Engineer: The target is the bacterial HTH-type transcriptional regulator CymR: MKLTTRARYALRAMLAISKMAEGNRLVSLGEVAERAHLPKRYLEQLAVSLKNASLLQSFSGRNGGYLPSRHSRDIKIRQIIEAAIGPISIVDCVSQPEICIQSAECAYRRMYALINRKINEAMDEFTLADLAAGTIEPIEPVGASWASGSCPARPVAPSP

The starting design is a 90-residue minibinder: SNPYLEALYEEELMDILNMHVMLFGFTEGEKEMLANMVRAGKSADEIVAKVKALLPKDHKFSDADIREVVEHILHELEEHRKYLEAMANQ

Folding the sequences together gives this model.
């Protein structure tokens, strides 16, 4: 499973909107396009998906725009990803058990389903507010702890 | 050339072109045509002309809209290439 460009752009769009909508100010997609560095036409298409997932509200009219449907602390990162790319499934037999002739009793499918659940649980540990506040701590160890087999520090990559 | 880096570039190319497929309603064949133009290093102008030729005559996109999305993809792919090359040199 790979987080696609669509999922990454949906996260970037929601983050930009949540920051710009402080004080319940309606945000236009043109403003979001500038802040998030995304083509407005991509944002228009993403906004449909985010509205259908009840993550955005739109308000029509001359002074219309967008707001998050709820506070950023109540929006899980998983919800944004799934709005963009659908339910997360690490292998086809997790989402489509009929593919495996023994899916009801298949030990491999049960193991994959348990792994998939843990990934979903991990994503549910993060909110849009956590991302906005920069409170998500890096994985790199402090002092000697990472030297015991922890993942090495990663360079900061350019945002999509 | 490094085959691993080329595989990573290819994955990103096909992934980001899905944004064109979704936006413009392109087929997989049309996606592959655009991918070939990017692989060949075609200019933004050449790719914009191809997108315009592939779109239905009654499409709703301005020339500015089309150029913005094409330039975005080319920019993102170039930044991704720079990132991968920088990582490979460490």
């Amino acid at each position: 499973m790979k987080l696609t460009t669509r999922a990454r752009y949906a996260l970037r769009a929601m983050l930009a909107i949540s920051k710009m909508a402080e004080g319940n100010r309606l945000v236009s997609l043109g403003e979001v396009a500038e802040r998030a560095h995304l083509p407005k036409r991509y944002l228009e298409q993403l906004a449909v998906s985010l509205k259908n997932a009840s993550l955005l509200q739109s308000f029509s009219g001359r002074n219309g725009g967008y707001l998050p449907s709820r506070h950023s602390r109540d929006i899980k990162i998983r919800q944004i990803i799934e709005a963009a790319i659908g339910p997360i499934s690490i292998v086809d037999c997790v989402s489509q058990p009929e593919i495996c002739i023994q899916s009801a009793e298949c030990a491999y499918r049960r193991m994959y389903a348990l792994i998939n659940r843990k990934i979903n649980e991990a994503m549910d540990e993060f909110t849009l507010a956590d991302l906005a506040a920069g409170t998500i701590e890096p994985i790199e160890p402090v002092g000697a702890s990472w030297a015991s087999g922890s993942c090495p520090a990663r360079p900061v990559a350019p945002s999509p | 050339s490094n085959p691993y880096l080329e595989a990573l570039y290819e994955e990103e190319l096909m992934d980001i072109l899905n944004m064109h497929v979704m936006l413009f309603g392109f087929t997989e064949g049309e996606k592959e045509m655009l991918a070939n133009m990017v692989r060949a290093g075609k200019s933004a102008d050449e790719i914009v002309a191809k997108v315009k030729a592939l779109l239905p005559k009654d499409h709703k996109f301005s020339d500015a809209d089309i150029r913005e999305v094409v330039e975005h993809i080319l920019h993102e792919l170039e930044e991704h290439r720079k990132y991968l090359e920088a990582m490979a040199n460490q």

Analyst: All the structures and binding effects here are computed predictions that experiments would still have to confirm.

Engineer: The first trial is D65→E, in the binder's fourth helix. What does that swap do?

Analyst: D65 lies against the target's R41 and forms a salt bridge with it. With glutamate, the design is predicted to bind about as well, so the start remains the current lead. E65 keeps both interactions, suggesting that a slightly longer acid can serve this arginine too. Elsewhere, the binder's H72 picks up contact with target Y42, while its K60 loses a backbone hydrogen bond to R41.

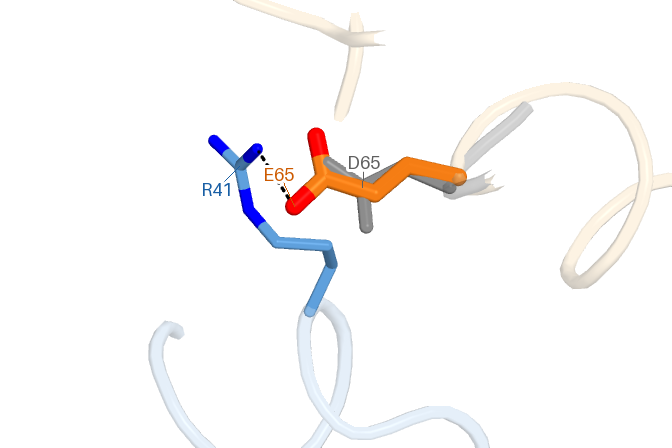
D65→E beside target R41, with the old side chain gray, the new one orange and the target's residues blue. Dashes in these pictures mark polar contacts in a single prediction; the text follows the consensus of the predictions, so the two can differ.

Engineer: What about D15→L, in the first helix?

Analyst: D15 rests on the target's T4 and T5, hydrogen-bonds to T5, including its backbone, and forms a salt bridge with R8. The leucine variant is a far poorer predicted binder, with no reliable placement on the target. Leucine is similar in size but has no charge or side-chain hydrogen bonding, so it probably leaves those polar partners unsatisfied.

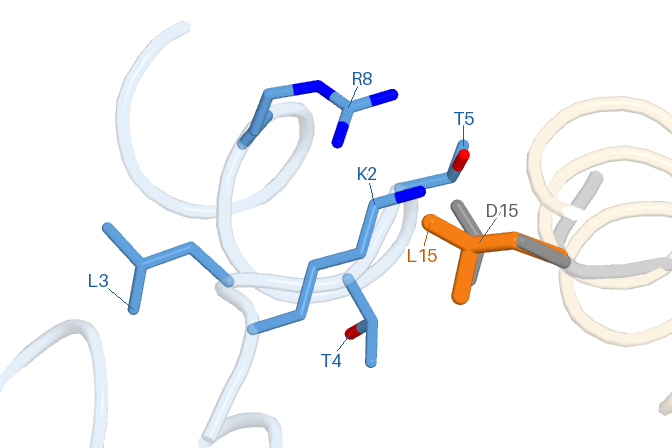
D15→L overlaid on the earlier pose, near target T4, T5 and R8.

Engineer: And F61→H, in the loop before the fourth helix?

Analyst: F61 sits against target R41. Histidine is predicted to be tolerated, with no real gain, so the current lead stays. H61 hydrogen-bonds to R41, but the binder loses K60's backbone bond to that arginine and V69's contact with target P39. The gain and the losses may roughly cancel.

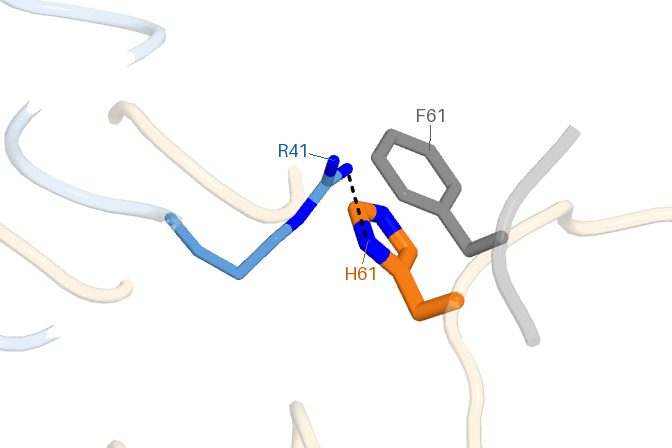
F61→H next to target R41.

Engineer: How does D65→A fare?

Analyst: This replaces the aspartate that pairs with target R41. The design is predicted to bind much more weakly, and no dependable complex emerges. Alanine offers neither the charge nor the reach, which suggests that the salt bridge is an important anchor.

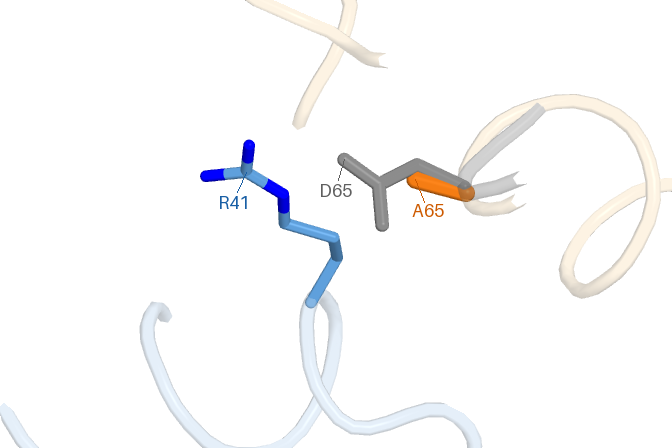
D65→A overlaid on the earlier pose, with target R41.

Engineer: What happens with L23→K, in the first helix?

Analyst: L23 nestles against the target's R41 and Y42. Lysine is predicted to be severely damaging, leaving the binder's position uncertain. It probably disrupts a nonpolar contact with the tyrosine ring and the arginine's carbon chain, while also bringing a positive charge close to R41.

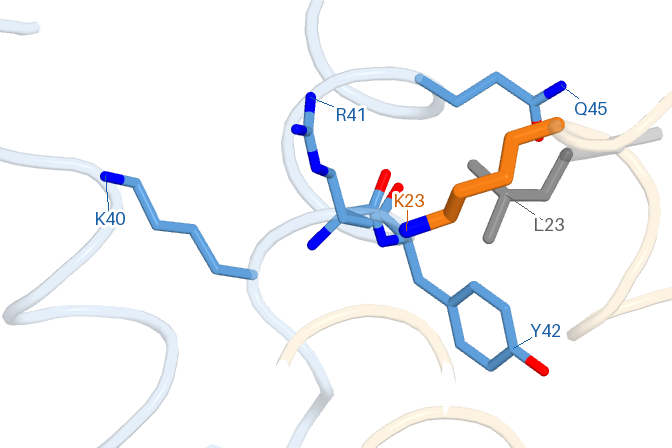
L23→K overlaid on the earlier pose, near target K40, R41, Y42 and Q45.

Engineer: Suppose the swap is D65→W.

Analyst: Again the residue replaced is the acidic partner of target R41. This variant is predicted to bind far worse, without a credible bound arrangement. Tryptophan can stack against arginine in some settings, but here, as with alanine, the missing negative charge is the likely problem. Its bulk may add to that.

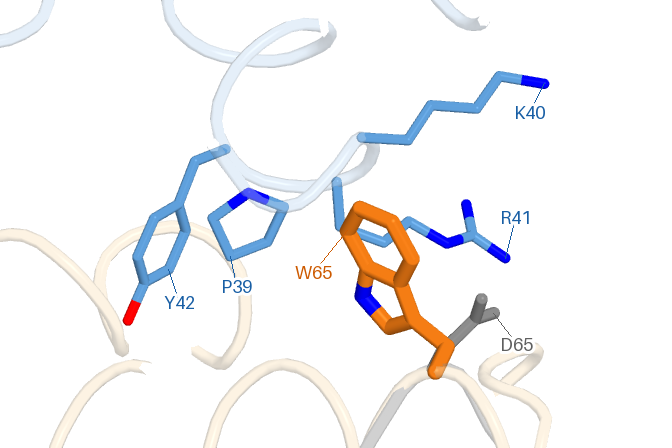
D65→W overlaid on the earlier pose, near target P39, R41 and Y42.

Engineer: What if D15→T and L23→Q go in together?

Analyst: D15 engages the target's T4, T5 and R8, and L23 covers R41 and Y42. The pair makes a much poorer predicted binder, with no settled position. Threonine cannot form the salt bridge, and glutamine puts a polar group into a nonpolar contact. Either could be responsible, and this trial cannot separate them.

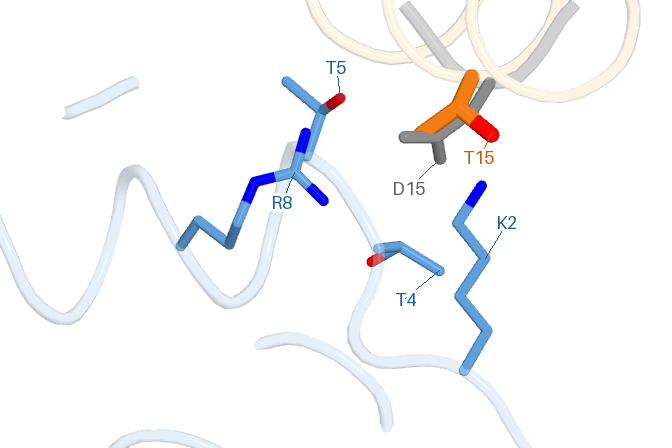
D15→T overlaid on the earlier pose, near target T4, T5 and R8.

Engineer: And D15→L combined with I73→V?

Analyst: D15 holds the same polar cluster, while I73, in the fourth helix, only grazes target Y42. The combination is predicted to be very damaging, and its placement is unreliable. D15→L has that effect alone, so we learn little about valine at 73.

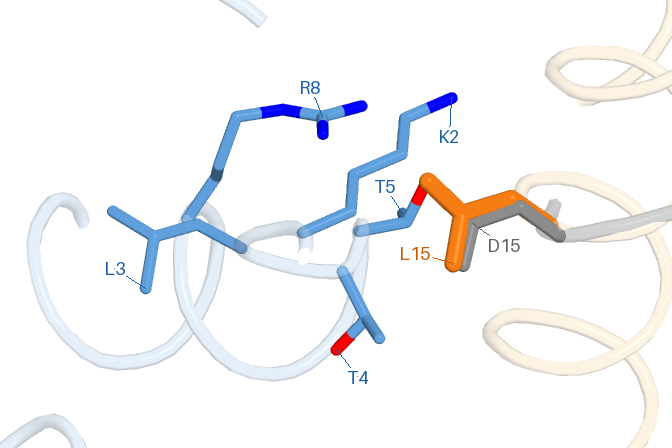
D15→L overlaid on the earlier pose, with target K2, T4, T5 and R8.

Engineer: How about D65→T with E76→F, both in the fourth helix?

Analyst: D65 pairs with target R41, and E76 just brushes the target's Y9 and R12. Together the swaps are predicted to bind much worse, with no convincing docking. Losing the acid at 65 would fit the alanine and tryptophan results, though the phenylalanine could contribute too.

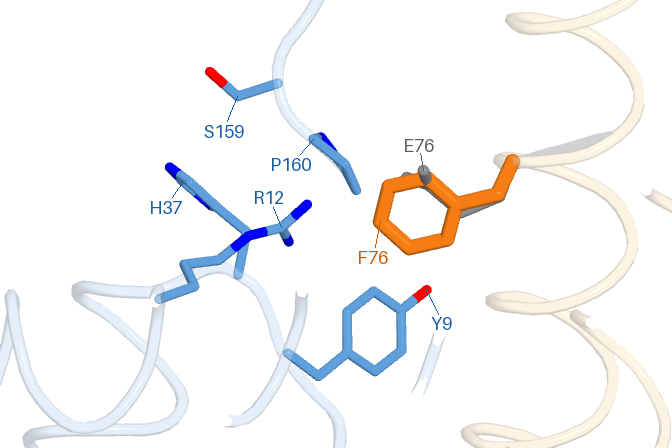
E76→F overlaid on the earlier pose, near target Y9, R12 and H37.

Engineer: What does K60→D do in the loop?

Analyst: K60 hydrogen-bonds to target R41 through its backbone. The aspartate variant is a better predicted binder and becomes the current lead. D60 retains that backbone bond and adds a salt bridge to R41. Reversing the charge plausibly turns repulsion into attraction, giving the arginine another acidic neighbor alongside the binder's D65.

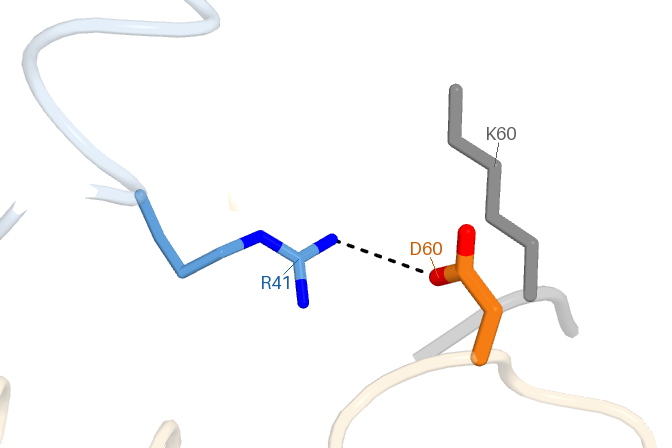
K60→D beside target R41.

Engineer: With D60 in place, what about L23→Q alone?

Analyst: The leucine is still the one lying against target R41 and Y42. The design is predicted to bind far more weakly, and its position becomes doubtful. Glutamine is uncharged, so charge repulsion cannot be the whole explanation at this position. Losing leucine's nonpolar fit could account for both the lysine and glutamine results.

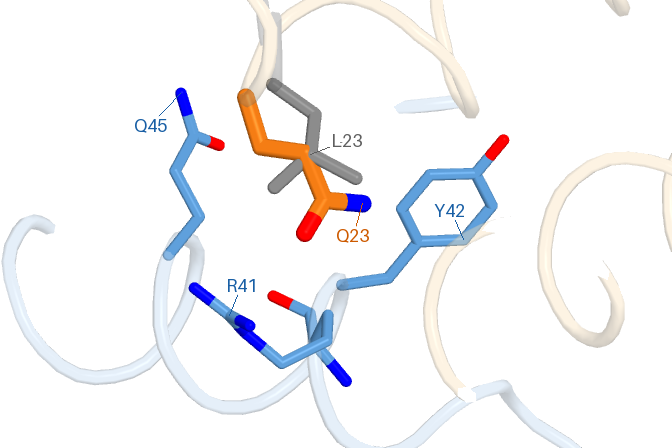
L23→Q overlaid on the earlier pose, near target R41, Y42 and Q45.

Engineer: And L23→M?

Analyst: That alters the same contact with target R41 and Y42. Methionine also gives a far poorer predicted binder, with no trustworthy placement. Being hydrophobic is apparently not enough. The site may need leucine's compact, branched shape, which a longer and more flexible chain does not reproduce.

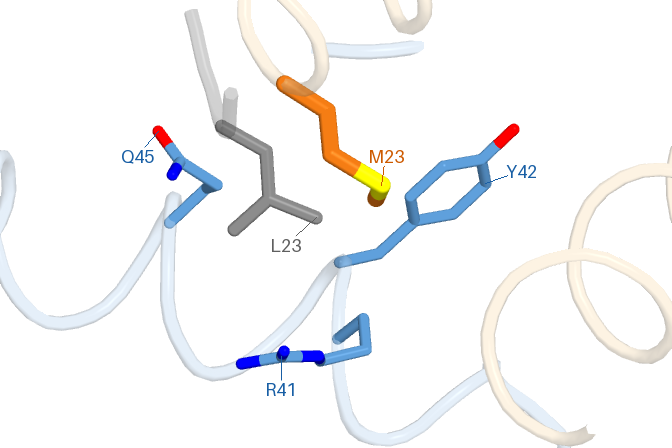
L23→M with target R41, Y42 and Q45.

Engineer: What comes of D65→E together with H80→Y?

Analyst: D65 forms its salt bridge with target R41, while H80, farther along the fourth helix, has no consistent contact with the target. The pair is predicted to be advantageous, and both swaps enter the current lead. E65 preserves the interactions with R41, Y80 makes no lasting contact, and the binder's M19 gains contact with target Y9.

These contacts do not clearly explain the gain. D65→E alone changed little, but that was before D60 was present, so neither swap can take sole credit.

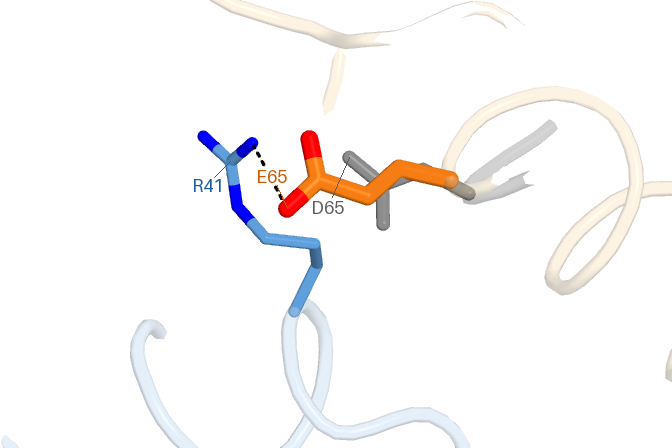
D65→E next to target R41.

Engineer: How does I73→T turn out?

Analyst: I73 makes only glancing contact with target Y42. With threonine the design is predicted to bind more tightly, making it the current lead. T73 still hardly reaches Y42, but other contacts rearrange. The binder's M22 settles against target Y42 and Q45, and its Y83 meets target W146. Meanwhile, binder H20 loses its hydrogen bond to Y42, and H72 stops resting on that ring. Any benefit is probably indirect, with the smaller side chain letting the helices sit differently.

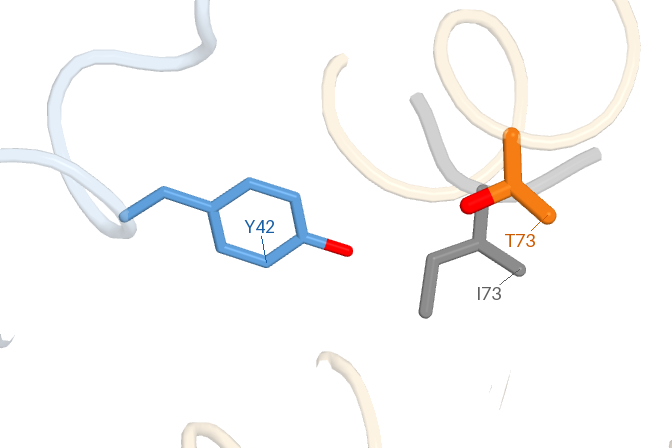
I73→T near target Y42.

Engineer: What about H20→L and M22→E, both in the first helix?

Analyst: H20 now only skims target Y42, while M22 lies against R6, Y42 and Q45. This variant is predicted to bind better, and the current lead takes both swaps. E22 forms a salt bridge with R6, both hydrogen-bonds to Y42 and rests on it, and bonds to Q45 through its backbone. L20 has no persistent target contact.

The binder also shifts. Its M19 leaves target T5 and R6 for P39, and its V69 loses contact with Y42. An acid beside R6 is an appealing explanation, but neither swap is tested alone.

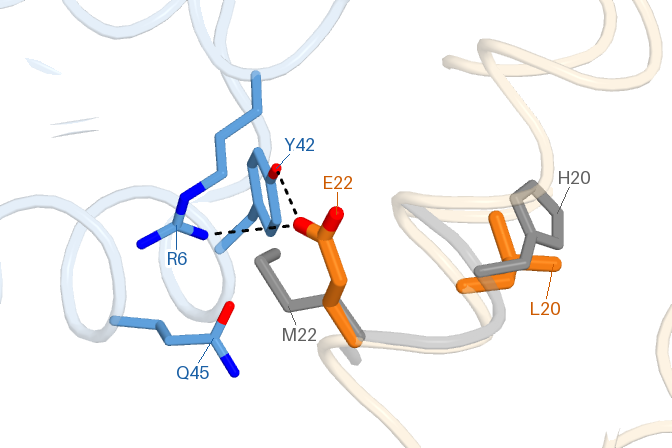
M22→E and H20→L, with target R6, Y42 and Q45.

Engineer: And L23→F with Q90→M?

Analyst: L23 sits on target R41 and Y42, and Q90, at the binder's C-terminus, has no regular contact with the target. The pair is predicted to bind far worse, so the current lead stands. F23 still touches R41 and Y42, and M90 makes no steady contact, but the binder moves. Its M19 trades target P39 for T5, R6 and L46, and its E22 loses the salt bridge to R6 and the hydrogen bond to Y42. The larger ring may push the helix out of place, consistent with the other swaps at 23, although Q90→M cannot be excluded.

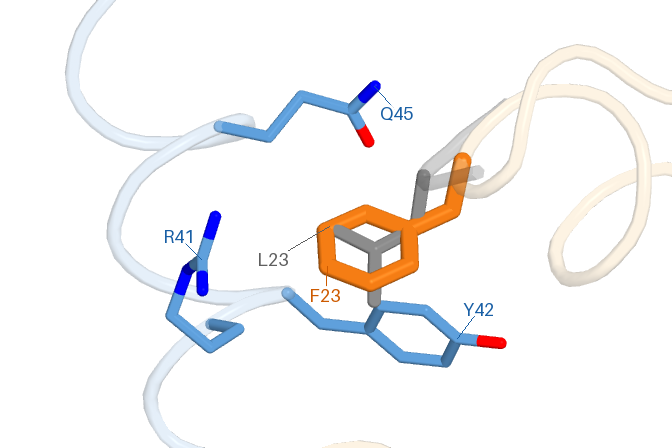
L23→F beside target R41, Y42 and Q45.

Engineer: Which design comes out best overall?

Analyst: The one carrying H20→L, M22→E, K60→D, D65→E, I73→T and H80→Y. It is a far better predicted binder than the start, and its interface is modelled with confidence.

Its sequence is: SNPYLEALYEEELMDILNMLVELFGFTEGEKEMLANMVRAGKSADEIVAKVKALLPKDHDFSDAEIREVVEHTLHELEEYRKYLEAMANQ

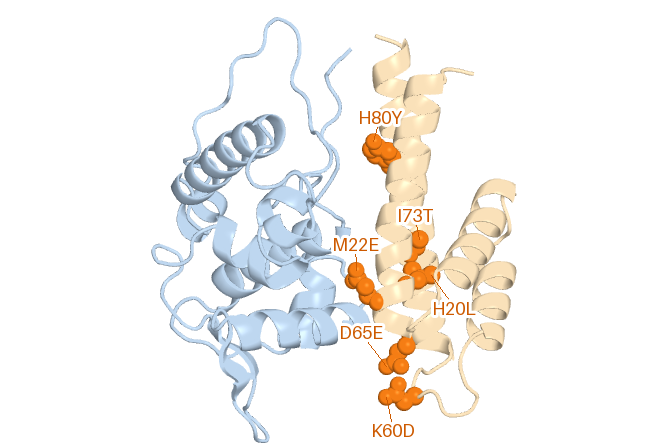
The whole final complex, with the target pale blue, the binder pale orange and the side chains that differ from the start as orange spheres.

Engineer: So what does this target want from a binder?

Analyst: The predictions favor acids facing its positive residues, around a closely fitted nonpolar patch. In the first helix, D15 links to target T5 and R8, and E22 reaches R6 and Y42. Binder E11 pairs with target K2, and E12 with K2 and R8, though neither position is varied here. Target R41 is best served by aspartate at binder position 60 and either acid at 65, with phenylalanine or histidine at 61.

For the patch, the predictions favor leucine specifically at 23, against target R41 and Y42. The binder's M19, E68, V69 and H72 cover target P39, with M19 and H72 also meeting Y9. At the edge, threonine is preferred to isoleucine at 73.

The changes to avoid are removing the acid at 15 or 65, keeping lysine at 60 beside R41, and replacing L23, even with another hydrophobic residue.